# Mutations in a minibinder against a putative Bacillota esterase

The target was a putative esterase from Bacillota, possibly a single domain of it.

Target sequence: MNINPYQHHAKYYETDQMGIIHHSNYIRWFEEARIDFMNQIGLTYKTMEEEGIISPVLEINCKYLKMMYFDDIATIKLKISSYTGVRFTFEYEIYNQNKQLCTIGSSSHCFMNRKNRPISLKKLKPEFDELFKKLLAK

Starting binder sequence: GRRFFFAGQAVRALSPSARRIGPGELELRFRFEVLSANGRPTPLELTVTVRIPDPDPDNDADAIARSHFREWEDIARFRRDR

The two are predicted to dock like this:
């Protein structure tokens, strides 16, 4: 499966008063990258919503190694680092236009129905379950 | 309200915290309660942990965490309808 990294062009409104990209925006970039990743693998958030599946974010970890600035081009790479059928984890790396690693992070997620009760993809949506397993097994 | 997006969820920010985790590094922790579509709390929490450089040991870590607190309220609102 061929997954392209997500790219984001850092905007002026994302900087703080010192001209540095405010750290909260990296969490937003993670979210954009997740949405893009899910679109590329054919498991869109719209599709999941129509099937009554929600996936809350439970935890986000982020470590800033190198500052980023207005007009930088961020390349966000992500992968699924764990999957149990009811929970999964993404790991993230953000590189600048000079291919320097600037940020690392992770996020953990679960699957729930509209009543906020945990569900298992294996039983409910085996095609989604198989897709996550393929992505992890690479 | 909360749409059934995979990453989107309605949240309310709780008090942030900070601690030093070594020379020149600060760990900030932001906690959010997850809200249902009607705005009521659920049993779920979202925790965002960030590690930033902070080479001046005289900086007030809790003040730094509080100064960033507003940004997490913006991210919580931004997720409501997406």

All structures and outcomes reported here were predicted by computation, not measured.

## 1. E45W

Our model estimated that E45W did not change binding. Glu45, on the binder's fourth strand, only grazed target Leu58, and the much larger tryptophan did no more. Neighbouring binder Leu46 lost its contact with that leucine at no evident cost. The starting sequence remained the working design.

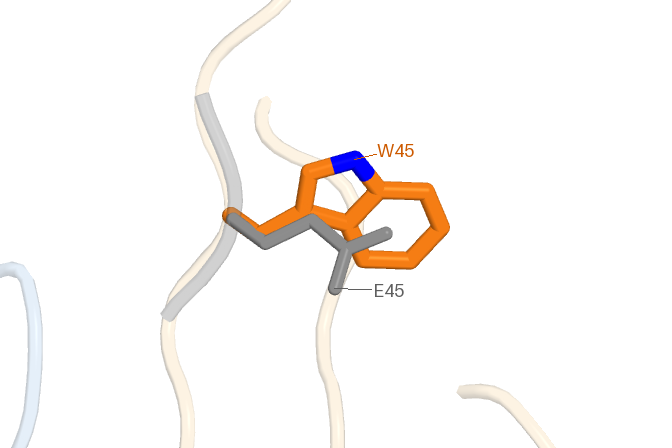
E45W, with the old side chain in gray and the new in orange; target residues, blue in close-ups, are too distant to appear here. The close-ups each come from a single predicted structure, whose polar contacts are dashed; the text follows the consensus of the predictions, so the two can differ.

## 2. F5Y

With F5Y in the binder, the complex was predicted to be as stable as before. The mutation added a hydroxyl to a ring on the first strand, but neither phenylalanine nor tyrosine held a contact with the target. Phe5 was kept.

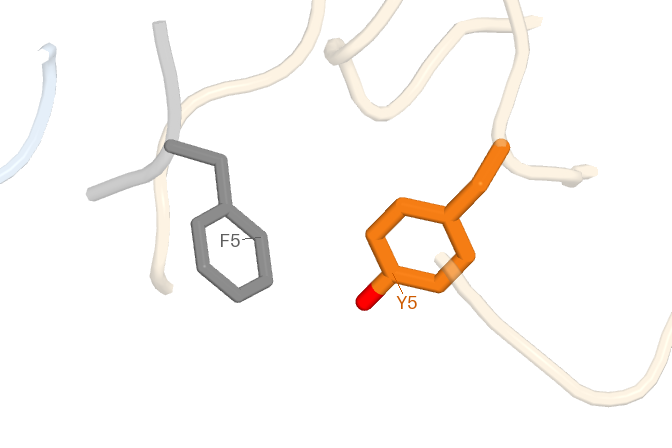
F5Y, with the old binder laid onto the new pose and no target residue near enough to draw.

## 3. Q9L

The predicted affinity of the Q9L candidate sank below that of the working design. Gln9, on the binder's second strand, had rested against target Pro56 and hydrogen-bonded to the backbone of target Val57. With leucine, the binder could not be placed confidently. A leucine side chain cannot form hydrogen bonds, so the loss of that polar anchor was a plausible cause. Gln9 stayed.

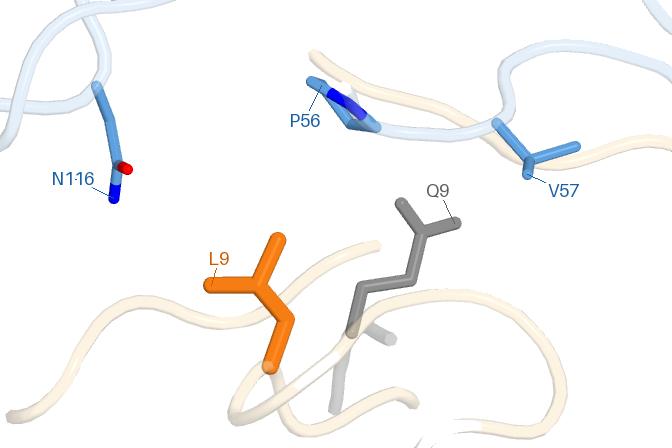
Q9L, shown with target Pro56, Val57 and Asn116.

## 4. R3K

For R3K, the computed call was no difference. The mutation preserved a positive charge on the first strand, where neither residue engaged the target consistently. Elsewhere, the backbone of binder Gly8 gained a hydrogen bond to target Glu31, and binder Arg79 formed a salt bridge with target Glu32. These additions brought no evident advantage, and the mutation was dropped.

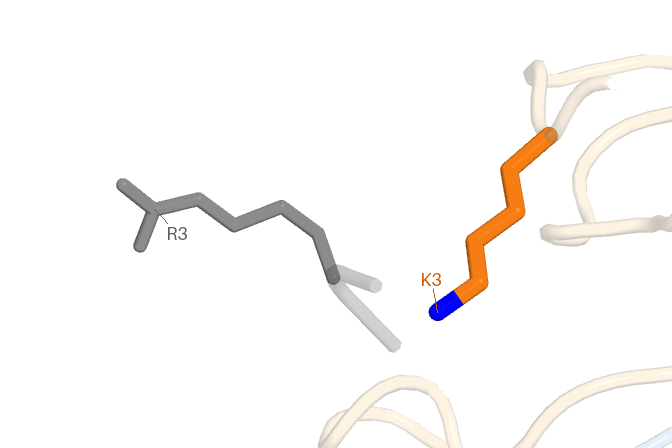
R3K, with the old binder superimposed on the new pose and no target residue in range.

## 5. V50L

The model estimated that V50L boosted binding. Val50 lay against target Tyr64 from the binder's fourth strand, which paired with a target strand running from Leu58 to Tyr64. Leucine, longer by one carbon, kept that contact and also reached target His23, suggesting that it better filled the space between the two rings. Binder Leu44 also gained a contact with target Leu58. This candidate became the working design.

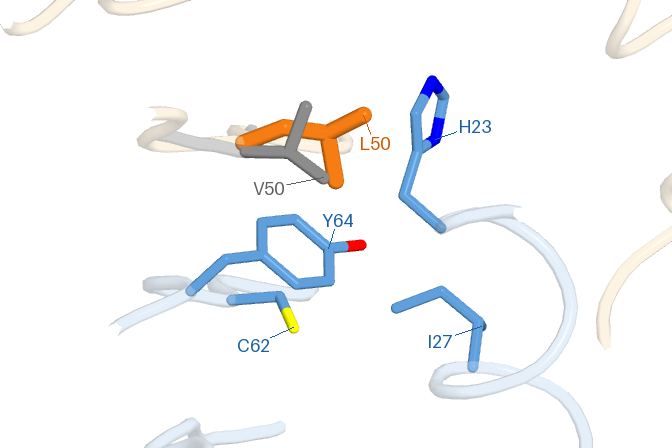
V50L, shown with target His23, Ile27, Cys62 and Tyr64.

## 6. R51P

Once the binder acquired R51P, the complex was expected to be far less stable. Arg51, on the fourth strand, had formed backbone hydrogen bonds with target Cys62 and Tyr64 while lying against target Lys63. The proline candidate yielded no reliable binding pose. Proline lacks an amide hydrogen and restricts the backbone, so it probably disrupted the pairing between the strands. Arg51 was retained.

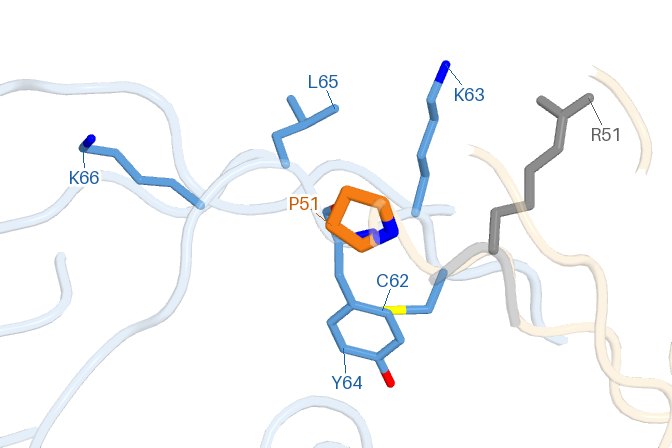
R51P laid onto the earlier design's pose, with target Cys62, Lys63, Tyr64, Leu65 and Lys66.

## 7. R80Y

The R80Y candidate's modelled affinity stayed level with that of the working design. Position 80 sat in the binder's C-terminal tail, where neither the charged nor the aromatic side chain found a lasting partner on the target. The mutation was not adopted.

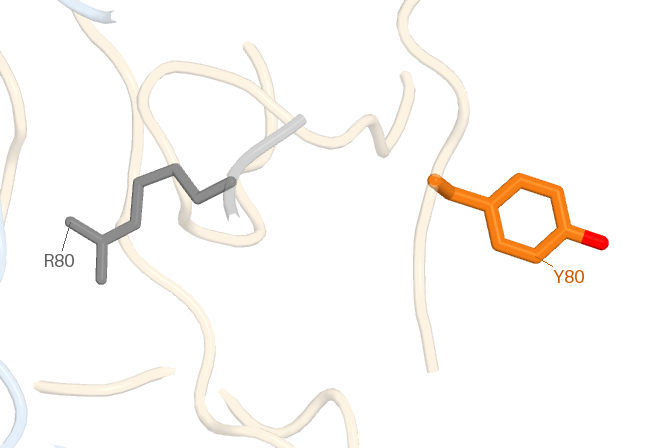
R80Y, with the old binder laid onto the new pose and no target residue close enough to show.

## 8. E45Y

The prediction for E45Y was a tie with the working design. On the fourth strand, Glu45 had brushed target Leu58, and tyrosine brushed both Val57 and Leu58. As with tryptophan, the ring apparently found little surface to cover. Binder Pro53 gained a contact with target Tyr64, but the working design was unchanged.

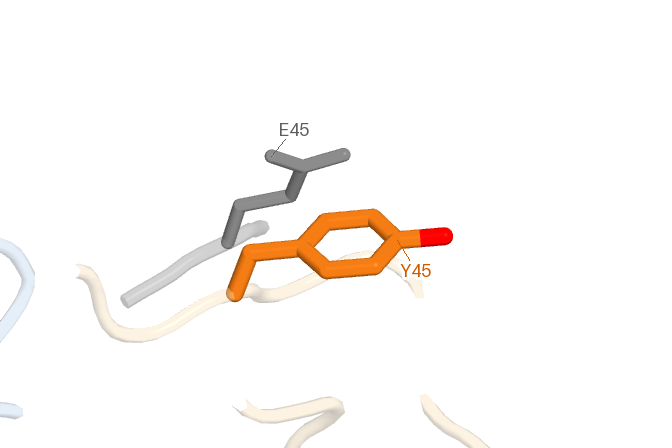
E45Y, with no target residue within drawing distance.

## 9. D81S

Our model estimated that D81S left binding unchanged. Neither aspartate nor serine at this tail position touched the target consistently, so the negative charge seemed unimportant to the interface. Asp81 remained.

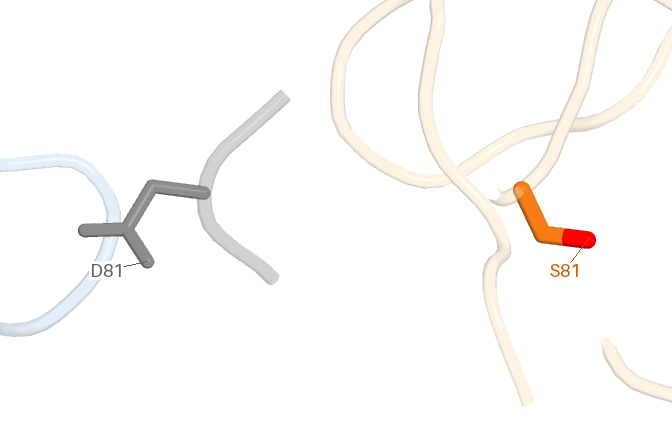
D81S, with the old binder overlaid on the new pose and no target residue nearby.

## 10. F78M

With F78M, the complex was computed to be about as stable as before. Position 78 belonged to the binder's helix, but neither the rigid phenylalanine nor the flexible methionine made a persistent target contact. The candidate was set aside.

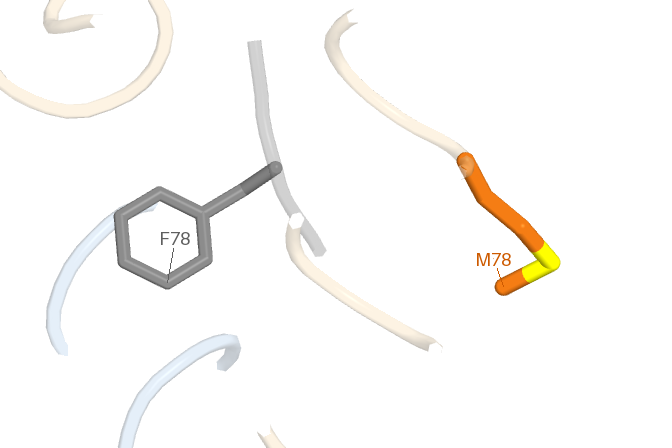
F78M, with the old binder laid onto the new pose and no target residue in range.

## 11. R82Y

The expected affinity of the R82Y candidate roughly matched that of the working design. The binder's last residue had no stable target contact as either arginine or tyrosine. Elsewhere, binder Pro53 met target Tyr64, while binder Trp72 lost contact with target His23. Arg82 was kept.

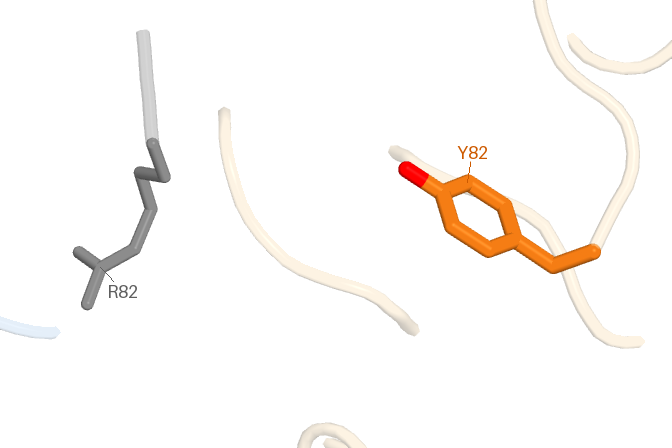
R82Y, with the old binder superimposed on the new pose and no target residue near enough to draw.

## 12. F6I+V48I

For F6I+V48I, the computed call was no difference. On the first strand, Phe6 had touched target Ile27, a contact that Ile6 lost. On the fourth strand, Val48 had touched target Ile60, and the larger Ile48 reached Ile27 as well. Binder Pro53 gained a contact with target Tyr64, while binder Leu44, Trp72 and Ile75 lost contacts with target Leu58, His23 and His22, respectively. Gains and losses may have cancelled, but the mutations were not tested separately. Neither was carried forward.

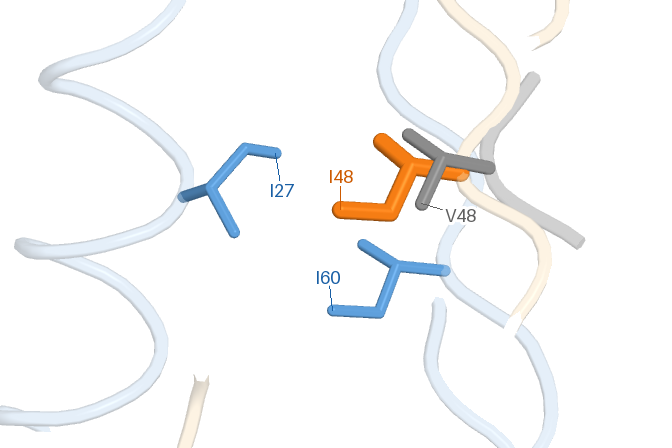
V48I, shown with target Ile27 and Ile60.

## 13. W72L

The model estimated that W72L strengthened binding. From the binder's helix, Trp72 had pressed against His23, Ser24 and Ile27 of a target helix. Leucine kept only the Ser24 contact, but binder Ile52, Pro53 and Ile75 gained contacts with target His23, Tyr64 and Ser24, respectively. Ile75 also parted from target His22. Removing the bulky indole may have let the surrounding residues settle against the target. W72L joined V50L in the working design.

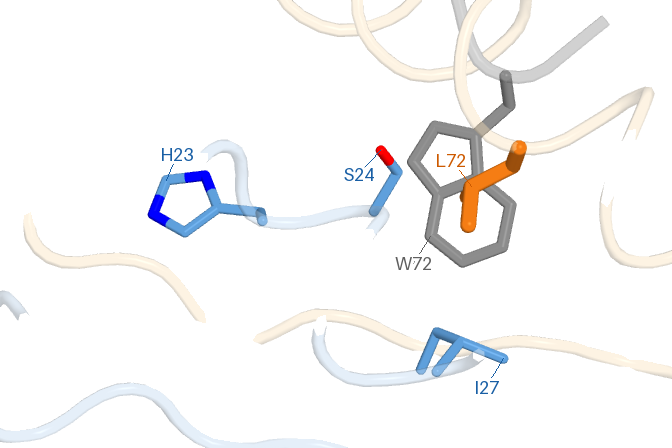
W72L, shown with target His23, Ser24 and Ile27.

## 14. E45L

With E45L in the binder, the predicted stability of the complex stayed about the same. Leucine skimmed target Val57 and Leu58, where glutamate had skimmed only Leu58. Together with the aromatic mutations, this suggested that position 45 was too peripheral to benefit from a hydrophobic side chain. Glu45 stayed.

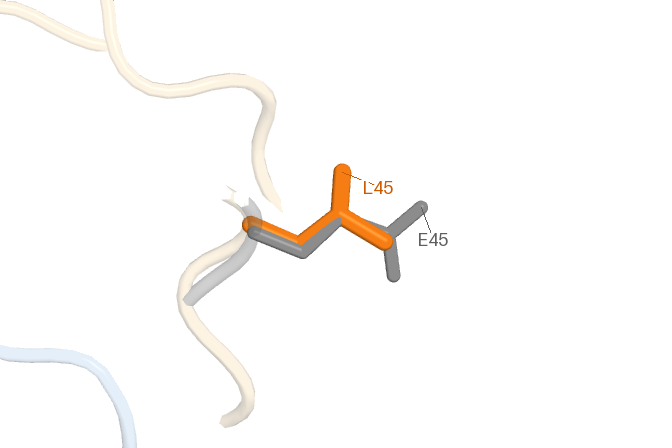
E45L, with no target residue close enough to show.

## 15. F6L+D74R

The predicted affinity of the F6L+D74R candidate rose above that of the working design. First-strand Phe6 no longer had a steady target contact in that design, whereas Leu6 rested on target Ile27. The backbone of nearby binder Gly8 also gained a hydrogen bond to target Glu31. In the helix, neither Asp74 nor Arg74 engaged the target consistently. The contacts pointed toward hydrophobic packing by Leu6, but an effect of the charge reversal could not be excluded, so neither mutation could be credited alone. Both were carried forward.

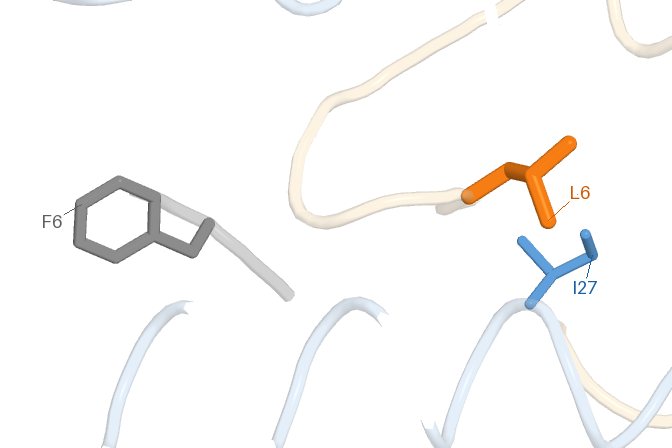
F6L, with the old binder laid onto the new pose and target Ile27 drawn.

## 16. T49V

The prediction for T49V was no difference. On the fourth strand, valine preserved the backbone hydrogen bonds that Thr49 had made with target Ile60 and Cys62, and added a contact with target Asn61. Binder Arg51 gained a hydrogen bond to Asn61, and binder Arg82 a salt bridge with target Glu31. Threonine and valine are both β-branched and suit strands, which may explain their equivalence at a position acting mainly through its backbone. Thr49 was retained.

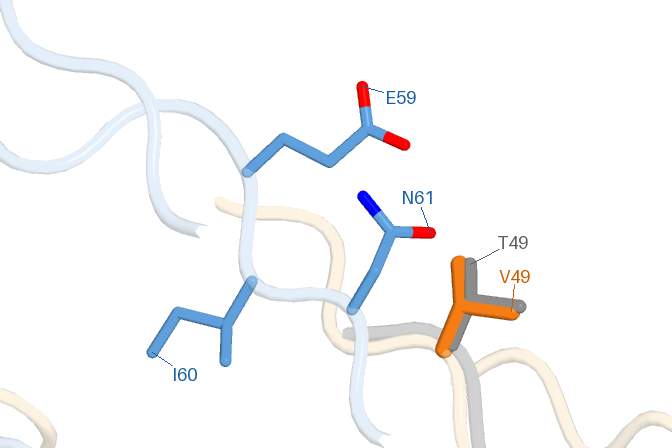
T49V, shown with target Glu59, Ile60 and Asn61.

## Final design and target preferences

The best design carried F6L+V50L+W72L+D74R. It ranked far above the starting binder, and its interface was predicted with confidence.

Final binder sequence: GRRFFLAGQAVRALSPSARRIGPGELELRFRFEVLSANGRPTPLELTVTLRIPDPDPDNDADAIARSHFRELERIARFRRDR

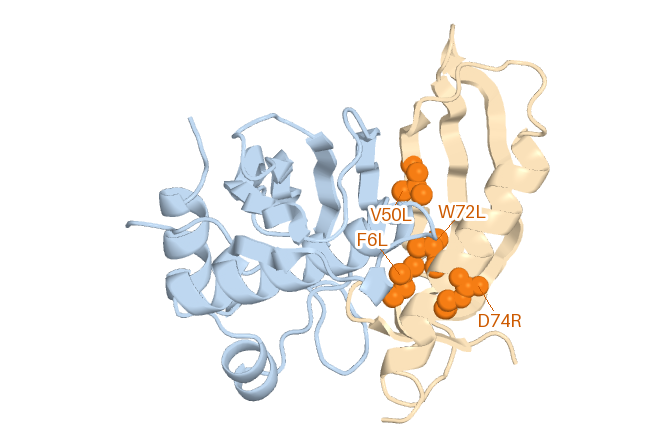
The final complex, with the target in pale blue, the binder in pale orange and side chains that differ from the start as orange spheres.

The predictions favored a binder that paired with the target's Leu58–Tyr64 strand through the backbones of binder Thr47, Thr49 and Arg51. Aliphatic side chains accompanied this pairing: binder Leu44 and Leu46 covered the region around target Leu58, Val48 met target Ile27 and Ile60, and Leu50, Ile52 and Pro53 gathered at target Tyr64. Leucine was preferred to valine at position 50, although its contact with target His23 did not persist in the final model.

Against the target helix, the predictions favored leucine over tryptophan at binder position 72, with binder His68 hydrogen-bonded to target His23 and binder Ile75 on target Ser24. Binder Leu6, on target Ile27, was assessed only together with Arg74. Position 9 appeared to need a hydrogen-bonding side chain such as glutamine for the backbone of target Val57. Salt bridges from binder Glu25 and Arg79 to target Lys63 and Glu31, respectively, were present but untested.

The predictions argued against leucine at position 9 and, most strongly, against proline at position 51 in the paired strand. They gave no reason to add hydrophobic bulk at position 45 or to alter the C-terminal tail.